# Mutations in a nanobody designed against a DUF2200 domain-containing protein

## Sequences and site

The target, a DUF2200 domain-containing protein: MNTTPKHDEQMAKLTFASVYPHYVTKIEKKGRTKDELHQVIEWLTGFDENKLQELINDKVTFKTFFEKATLNSNAHLIKGVICGYRIEDIQTPLTQQVRYLDKVVDELAKGKKMEKILRSE

The starting nanobody (VHH): QGQLVESGGGLVQPGGSLRLSCADAGDTFEFYAMAWYRQAPGKERELVARIDHYGVTEYADFVKGRFTISRDNAKSTLYLQMNSLKPEDTAMYYCARIENLSDGTAKTYWGQGTRVTVSA

Co-folded model of the target and the binder:
Amino acid sequence: MNTTPKHDEQMAKLTFASVYPHYVTKIEKKGRTKDELHQVIEWLTGFDENKLQELINDKVTFKTFFEKATLNSNAHLIKGVICGYRIEDIQTPLTQQVRYLDKVVDELAKGKKMEKILRSE
Amino acid sequence: QGQLVESGGGLVQPGGSLRLSCADAGDTFEFYAMAWYRQAPGKERELVARIDHYGVTEYADFVKGRFTISRDNAKSTLYLQMNSLKPEDTAMYYCARIENLSDGTAKTYWGQGTRVTVSA
């Protein structure tokens, strides 16, 4: 099943702040750290630590979050299934960007090595 | 790996309501997308509704606003509120958990199902 414009509409209403605690819980239950989580998010989005904290405090939506991001040029190397969707097949741009984030956080939680998560070339 | 256990099915008149529940005994419920599927006799199993770990939902076209999928991560429980039930909703209803595997694929885990019968 492919995503639809309704998926982007729902994603556009979520705030990064509402999702961030779930990411922390997910990776900490698997023995990973908040610092590692931030490394992954910063790699994907181009944000630094201060900017991430600002975006959380301001309760920005995922629409705003990804509008402000400089998406890593290697994000397209993020492939596979997350939440029942094959990422490389997602046609709705905001949903795909959010699922890139979901996927790399999932990989961190599953113990993938950092150098494999942070795709290069 | 937790077992998925559905409940709440039963016999109901057209126009009636039922609330299905699916308890997940595992400790990772909050990390996975969950779904309800149904299968009528002689038919293929079909998606009814899906909810991801953020609460983003998707419904099959035949639902037409009558059903609401929800989840309670604290109780590790998935719900399906079914209103305005019609005879064509008669089916076995299955809870599904969609787990991402390390190799980039996914695996679907199914409960045993709960029967819903809508008849005059």
């Amino acid at each position: 099943m492919n995503t639809t414009p309704k998926h982007d509409e729902q994603m556009a209403k979520l705030t990064f702040a509402s999702v961030y605690p779930h990411y922390v819980t997910k990776i900490e239950k698997k023995g990973r750290t908040k610092d590692e989580l931030h490394q992954v998010i910063e790699w994907l989005t181009g944000f630094d630590e201060n900017k991430l904290q600002e975006l959380i405090n301001d309760k920005v939506t995922f629409k705003t979050f990804f509008e402000k991001a400089t998406l890593n040029s290697n994000a397209h190397l993020i492939k596979g299934v997350i939440c029942g969707y094959r990422i490389e097949d997602i046609q709705t741009p905001l949903t795909q960007q959010v699922r890139y984030l979901d996927k790399v956080v999932d990989e961190l939680a599953k113990g993938k090595k950092m150098e494999k998560i942070l795709r290069s070339e | 790996q937790g077992q998925l256990v559905e409940s709440g099915g039963g016999l109901v008149q057209p126009g009636g309501s039922l609330r299905l529940s699916c308890a997940d005994a595992g400790d990772t419920f909050e990390f996975y997308a969950m779904a309800w599927y149904r299968q009528a006799p002689g038919k293929e199993r079909e998606l009814v509704a899906r909810i991801d770990h953020y609460g983003v939902t998707e419904y099959a076209d035949f639902v037409k606003g009558r059903f609401t999928i929800s989840r309670d991560n604290a109780k590790s429980t998935l719900y399906l509120q079914m209103n305005s039930l019609k005879p064509e909703d008669t089916a076995m209803y299955y809870c599904a958990r969609i787990e991402n595997l390390s190799d980039g694929t996914a695996k679907t885990y199914w409960g045993q199902g709960t029967r819903v019968t809508v008849s005059a």

The site combined target helices, carrying Gln10, Leu14, Val19, Tyr23, Lys29, Arg99 and Asp102, with the target's N-terminus and its loop from Gly80 to Tyr85. The nanobody's CDR1 lay against the lysine-rich helix around Lys29, CDR2 reached a partly hydrophobic patch beside Asp102, and CDR3 ran along the loop. Residues are numbered sequentially along each chain, not by an antibody scheme.

All structures and changes in binding were computed, not measured. Each round was compared with the parent sequence, the best design up to that point.

## Round 1: F31Y+D52G

Predicted affinity was far lower with F31Y+D52G. In the parent sequence, Phe31 of CDR1 rested on target Thr25, Lys26 and Lys29, while Asp52 of CDR2 touched target Cys83 and formed a salt bridge with Arg99. The variant could not be placed reliably on the target. Removing the charge pair was a plausible cause, but the two mutations were not separated.

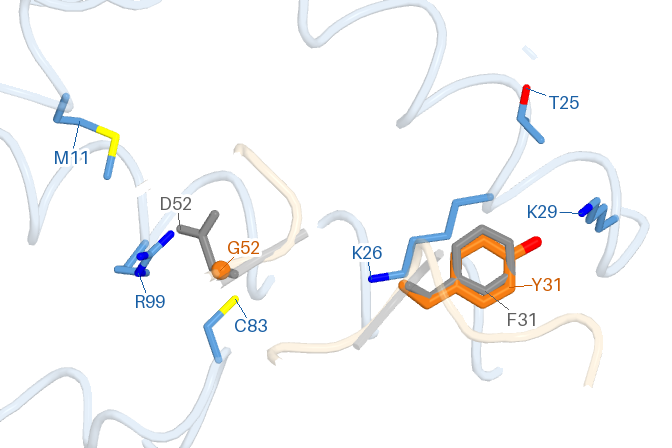
F31Y+D52G with target Thr25, Lys26, Lys29, Cys83 and Arg99, showing old side chains in gray, new ones in orange and target residues in blue. In every panel, a dashed line is a polar contact in that particular model; only those that persist from model to model count as bonds in the text.

## Round 2: A106V

A106V was predicted to impair binding. Ala106 in CDR3 had packed against target Val81, and the variant gave no dependable model of the complex. The branched valine may have been too bulky for a contact suited to a methyl group.

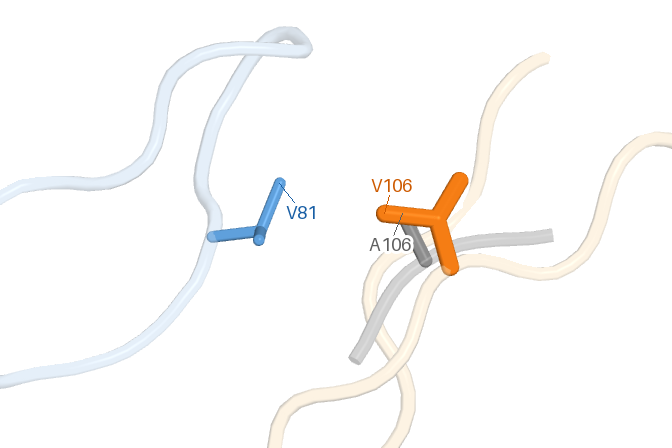
A106V beside target Val81.

## Round 3: F31S+Y54R

The pair F31S+Y54R was predicted to be strongly deleterious. Serine removed the CDR1 ring that had lain against the target's lysine-rich helix. In CDR2, Tyr54 had contacted target Leu14, Val19, Val98 and Asp102, with hydrogen bonds to Tyr23 and Asp102. No reliable binding geometry emerged, and the loss of either ring could have been responsible.

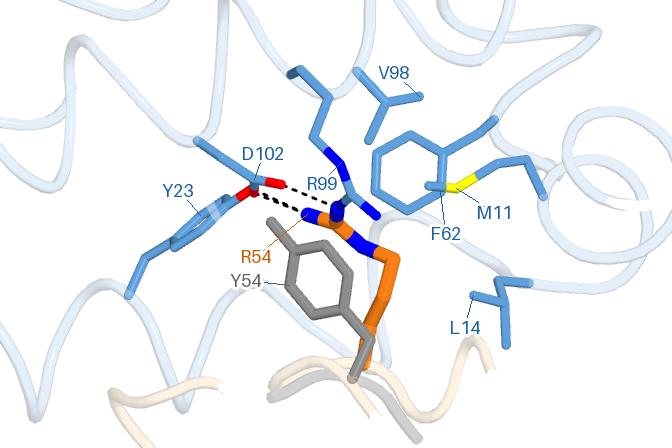
Y54R among target Leu14, Tyr23, Val98, Arg99 and Asp102.

## Round 4: Y54R+T105I

Y54R+T105I gave a far lower predicted affinity. Thr105 in CDR3 had only grazed target Val81, whereas Tyr54 was closely engaged, and the variant's placement was uncertain. Its recurrence made Y54R the likelier cause, although it was never tested alone. A long cationic side chain may have suited the hydrophobic patch poorly, despite the nearby target Asp102.

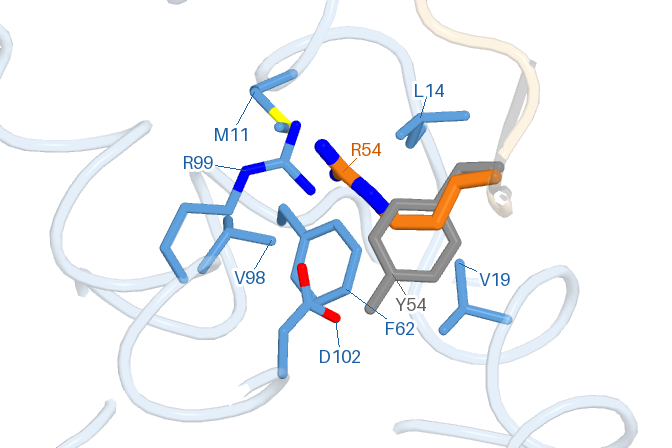
Y54R, superimposed on the earlier design's pose, with target Leu14, Val19, Arg99 and Asp102.

## Round 5: H53I+E58L

Together, H53I+E58L were predicted to impair binding severely. In CDR2, His53 had hydrogen-bonded to target Asp102, and Glu58 had lain against target Met1 and His7 while hydrogen-bonding to Tyr85. Aliphatic side chains cannot make such bonds, but without a trustworthy structure, neither that loss nor poor shape could be established as the cause.

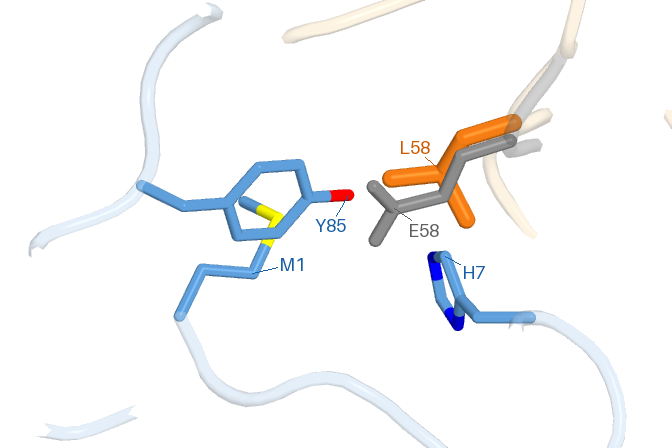
E58L with target Met1, His7 and Tyr85.

## Round 6: E30D

E30D was predicted to be neutral, so the starting design remained the parent sequence. Glu30 in CDR1 had only brushed target Thr25 and Lys29, and the shorter aspartate made no persistent contact, consistent with a peripheral position. A new hydrogen bond from nanobody Asn100 to the backbone of target Cys83 brought no evident advantage.

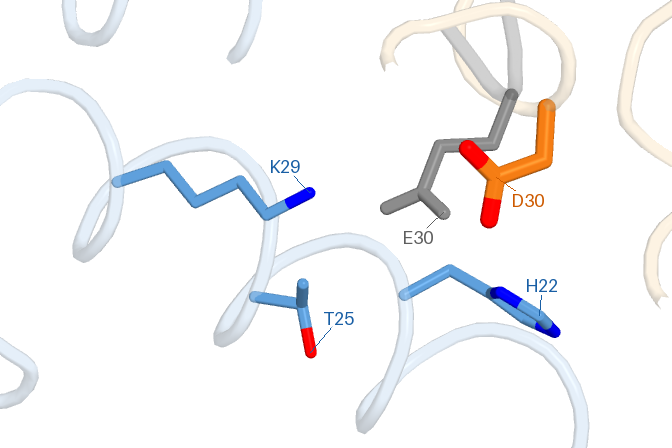
E30D near target His22, Thr25 and Lys29.

## Round 7: Y54H

Predicted affinity was higher with Y54H, which entered the parent sequence. Like tyrosine, His54 packed against target Leu14, Val19 and Asp102 and hydrogen-bonded to Asp102. It lost the contact with Val98 and exchanged the hydrogen bond to Tyr23 for packing. Elsewhere, nanobody His53 settled against target Asp102, and Asn100 bonded to the target's Cys83 backbone. The smaller polar ring may have fitted the patch more comfortably.

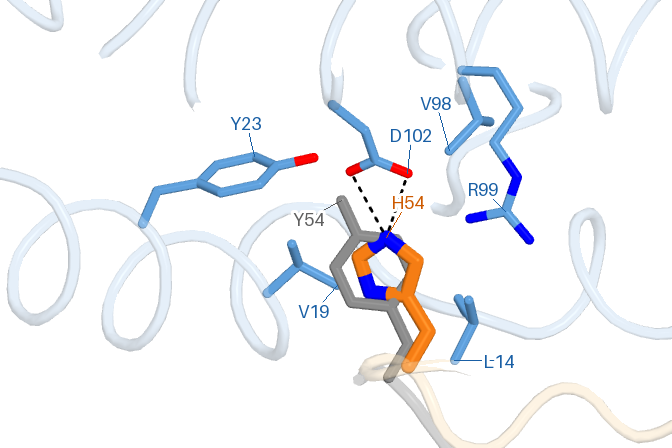
Y54H among target Leu14, Val19, Tyr23 and Asp102.

## Round 8: T57N

T57N left predicted affinity about the same and was not retained. This CDR2 position kept its backbone hydrogen bond to target Gln10, and asparagine added a side-chain bond to the same residue. Such a bond may gain little when it displaces bonds to water.

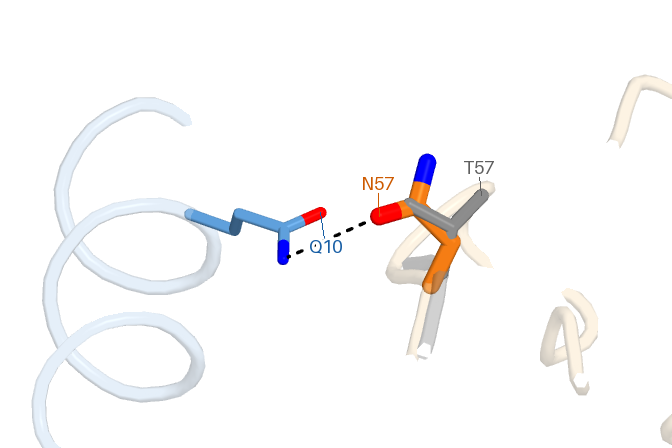
T57N beside target Gln10.

## Round 9: H53P

H53P was predicted to improve binding and was carried forward. Proline kept the contact that His53 had with target Cys83, but gave up both the packing and the hydrogen bond with Asp102. Nanobody Glu58 gained packing against target Tyr85, while Asp52 lost its contact with target Cys83. These exchanges did not readily explain the gain; proline may instead have restrained CDR2 in a favorable shape.

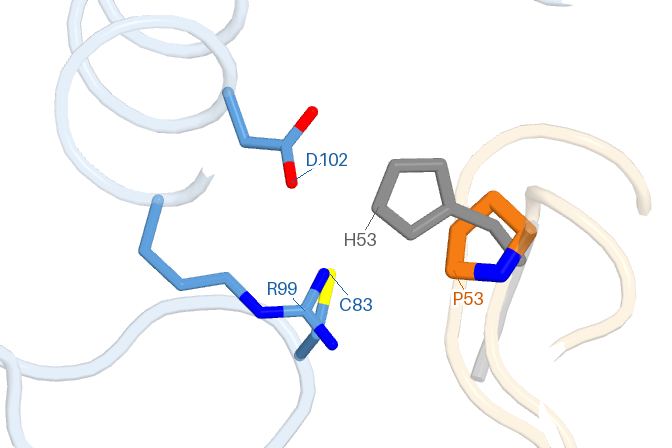
H53P with target Cys83, Arg99 and Asp102.

## Round 10: N100F

With N100F, predicted affinity was far lower. Asn100 in CDR3 had rested on target Ile82, with its backbone hydrogen-bonded to target Lys110. The variant yielded no credible complex, suggesting that a large nonpolar ring could not be accommodated against the target loop.

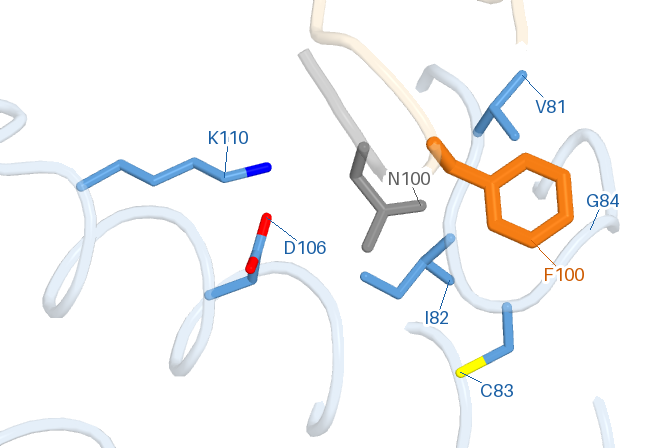
N100F with target Ile82, Cys83, Asp106 and Lys110.

## Round 11: V56I

The conservative mutation V56I was predicted to be neutral and was not kept. Val56 in CDR2 had contacted target His7 and Gln10, whereas isoleucine contacted Gln10 and Met11. Nanobody Arg50 and Glu58 also ceased packing against target Tyr85. The extra carbon appeared to rearrange contacts without net benefit.

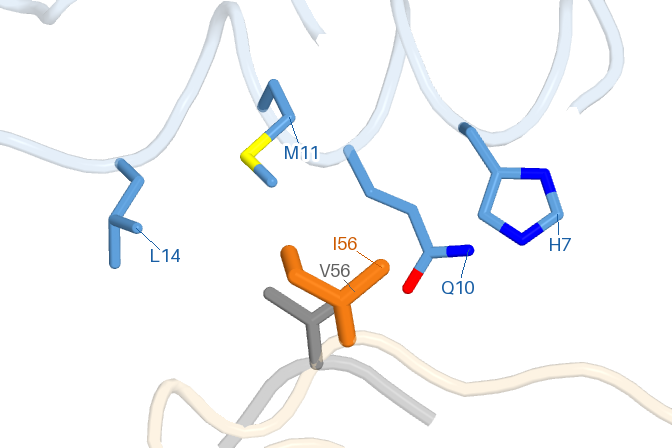
V56I among target His7, Gln10, Met11 and Leu14.

## Round 12: G55I

G55I was predicted to be deleterious. Both residues at this CDR2 position only skimmed target Gln10, but contacts disappeared elsewhere: framework Leu47 left target Met1, and nanobody Arg50 and Glu58 lost their packing with target Tyr85. Glycine permits backbone angles unfavorable to isoleucine, so the mutation may have distorted the loop.

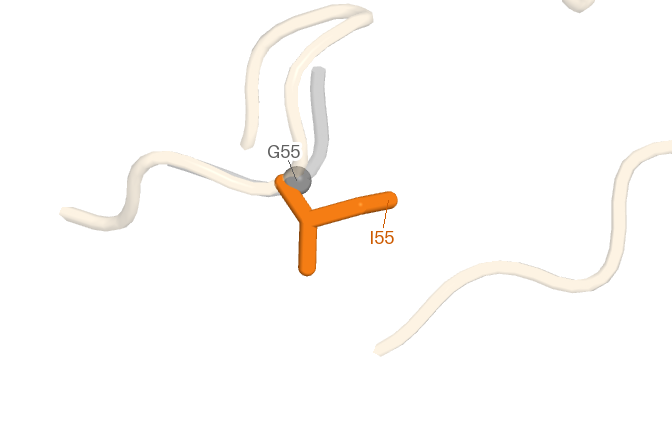
G55I, with no target residue near enough to be drawn.

## Round 13: F31Y+Y32K

F31Y+Y32K lowered predicted affinity. In CDR1, Phe31 had packed against target Lys26 and Lys29, but Tyr31 retained only Lys26. Lys32 lost the faint contact of Tyr32 with target Lys110. Nanobody Asp52 regained target Cys83, and Glu58 replaced Arg50 in contact with target Met1. Either reduced ring packing or added positive charge near target lysines could have accounted for the result.

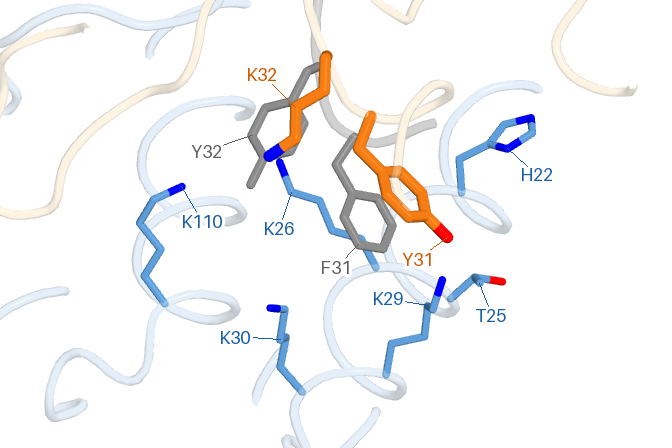
F31Y+Y32K with target Lys26, Lys29, Lys30 and Lys110.

## Round 14: T28D+E58M

T28D+E58M was predicted to be beneficial, and both mutations joined the parent sequence. Thr28 in CDR1 had made no stable contact, whereas Asp28 formed salt bridges with target Lys29 and Lys30.

In CDR2, Glu58 had packed against target His7 and Tyr85 and hydrogen-bonded to Tyr85 and the Thr4 backbone. The flexible, nonpolar Met58 instead lay against target Thr3, Thr4 and Tyr85. Nanobody Asp52 and Ile98 gained contacts with target Cys83 and Gly84, respectively, while Leu47 lost target Met1. Charge complementarity and the new packing were both plausible contributors, but neither mutation was tested alone.

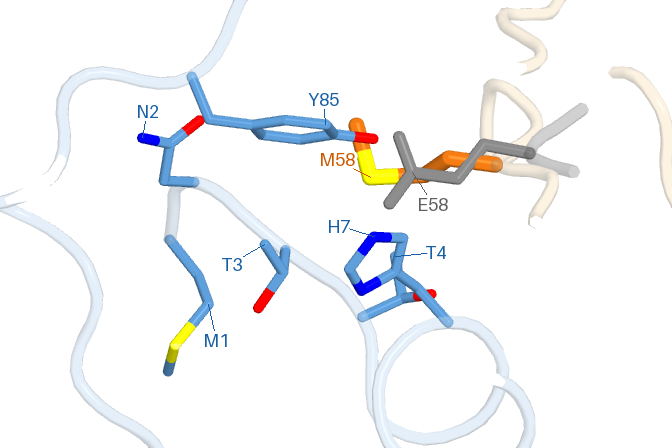
E58M with target Thr3, Thr4, His7 and Tyr85.

## Round 15: D27N

Predicted affinity was essentially unchanged by D27N, which was not adopted. Asp27 in CDR1 had made marginal contact with target Lys29, and asparagine made no lasting contact. Unlike its neighbor Asp28, Asp27 formed no salt bridge, which probably made its charge dispensable.

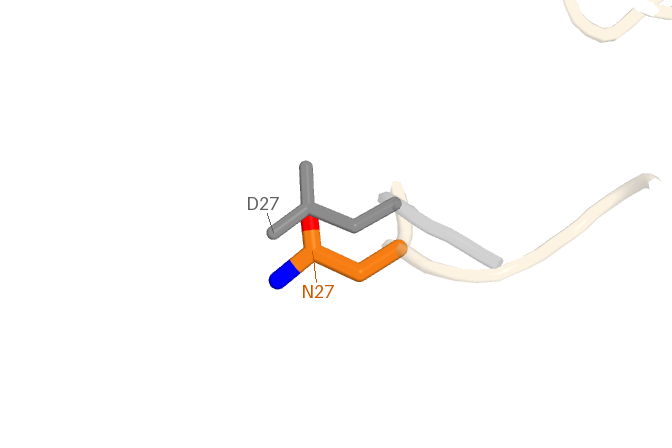
D27N, with no target residue within drawing distance.

## Round 16: H54K+V56Y

H54K+V56Y was predicted to impair binding greatly. In CDR2, His54 had nestled against target Leu14, Val19 and Tyr23 while bonding to Asp102, and Val56 had contacted target His7, Gln10 and Leu14. The variant had no well-defined bound position. Lysine recalled the arginine variants at position 54, but crowding by Tyr56 was also possible.

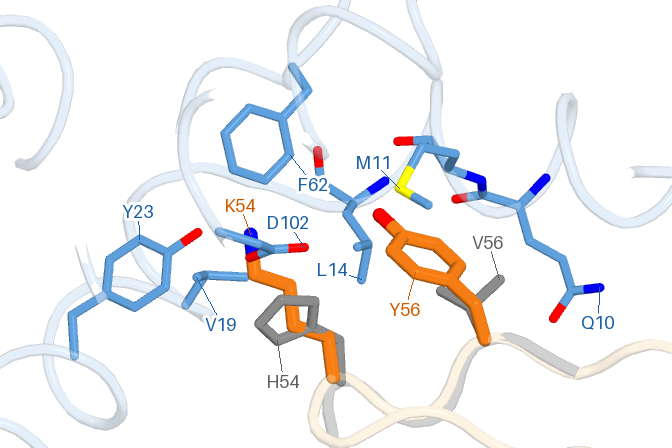
H54K+V56Y, superimposed on the earlier design's pose, with target Gln10, Leu14, Val19, Tyr23 and Asp102.

## The final design: T28D+H53P+Y54H+E58M

The variant from round 14 ranked highest, with a predicted affinity far higher than that of the starting design.

Its sequence was: QGQLVESGGGLVQPGGSLRLSCADAGDDFEFYAMAWYRQAPGKERELVARIDPHGVTMYADFVKGRFTISRDNAKSTLYLQMNSLKPEDTAMYYCARIENLSDGTAKTYWGQGTRVTVSA

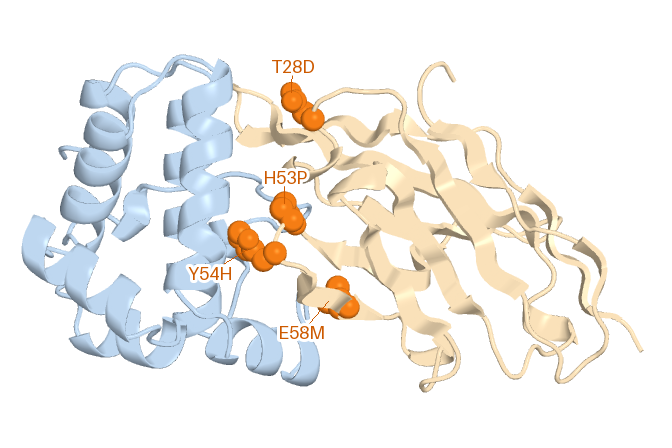
The whole final complex, with the target in pale blue, the nanobody in pale orange and side chains differing from the start as orange spheres.

## What the predictions favored

CDR2 carried much of the modelled interface. The predictions favored a compact polar ring, histidine, at position 54, packed against target Leu14, Val19 and Tyr23 and bonded to Asp102, together with proline at 53 against target Cys83. The best design also kept Asp52 paired with target Arg99 and a modest aliphatic residue at 56, and it placed methionine at 58 against target Tyr85.

In CDR1, the favored arrangement set an acidic residue at 28 opposite target Lys29 and Lys30, with Phe31 lying along the same helix. CDR3 followed the target loop with small residues: Asn100 met target Ile82 and Cys83, Gly104 bonded backbone to backbone with target Val81, and Ala106 packed against that valine.

The predictions argued against bulkier nonpolar side chains at nanobody positions 55, 100 and 106. On the weaker evidence of paired mutations, they also disfavored long cationic residues at 54 and the replacement of Phe31 or Asp52.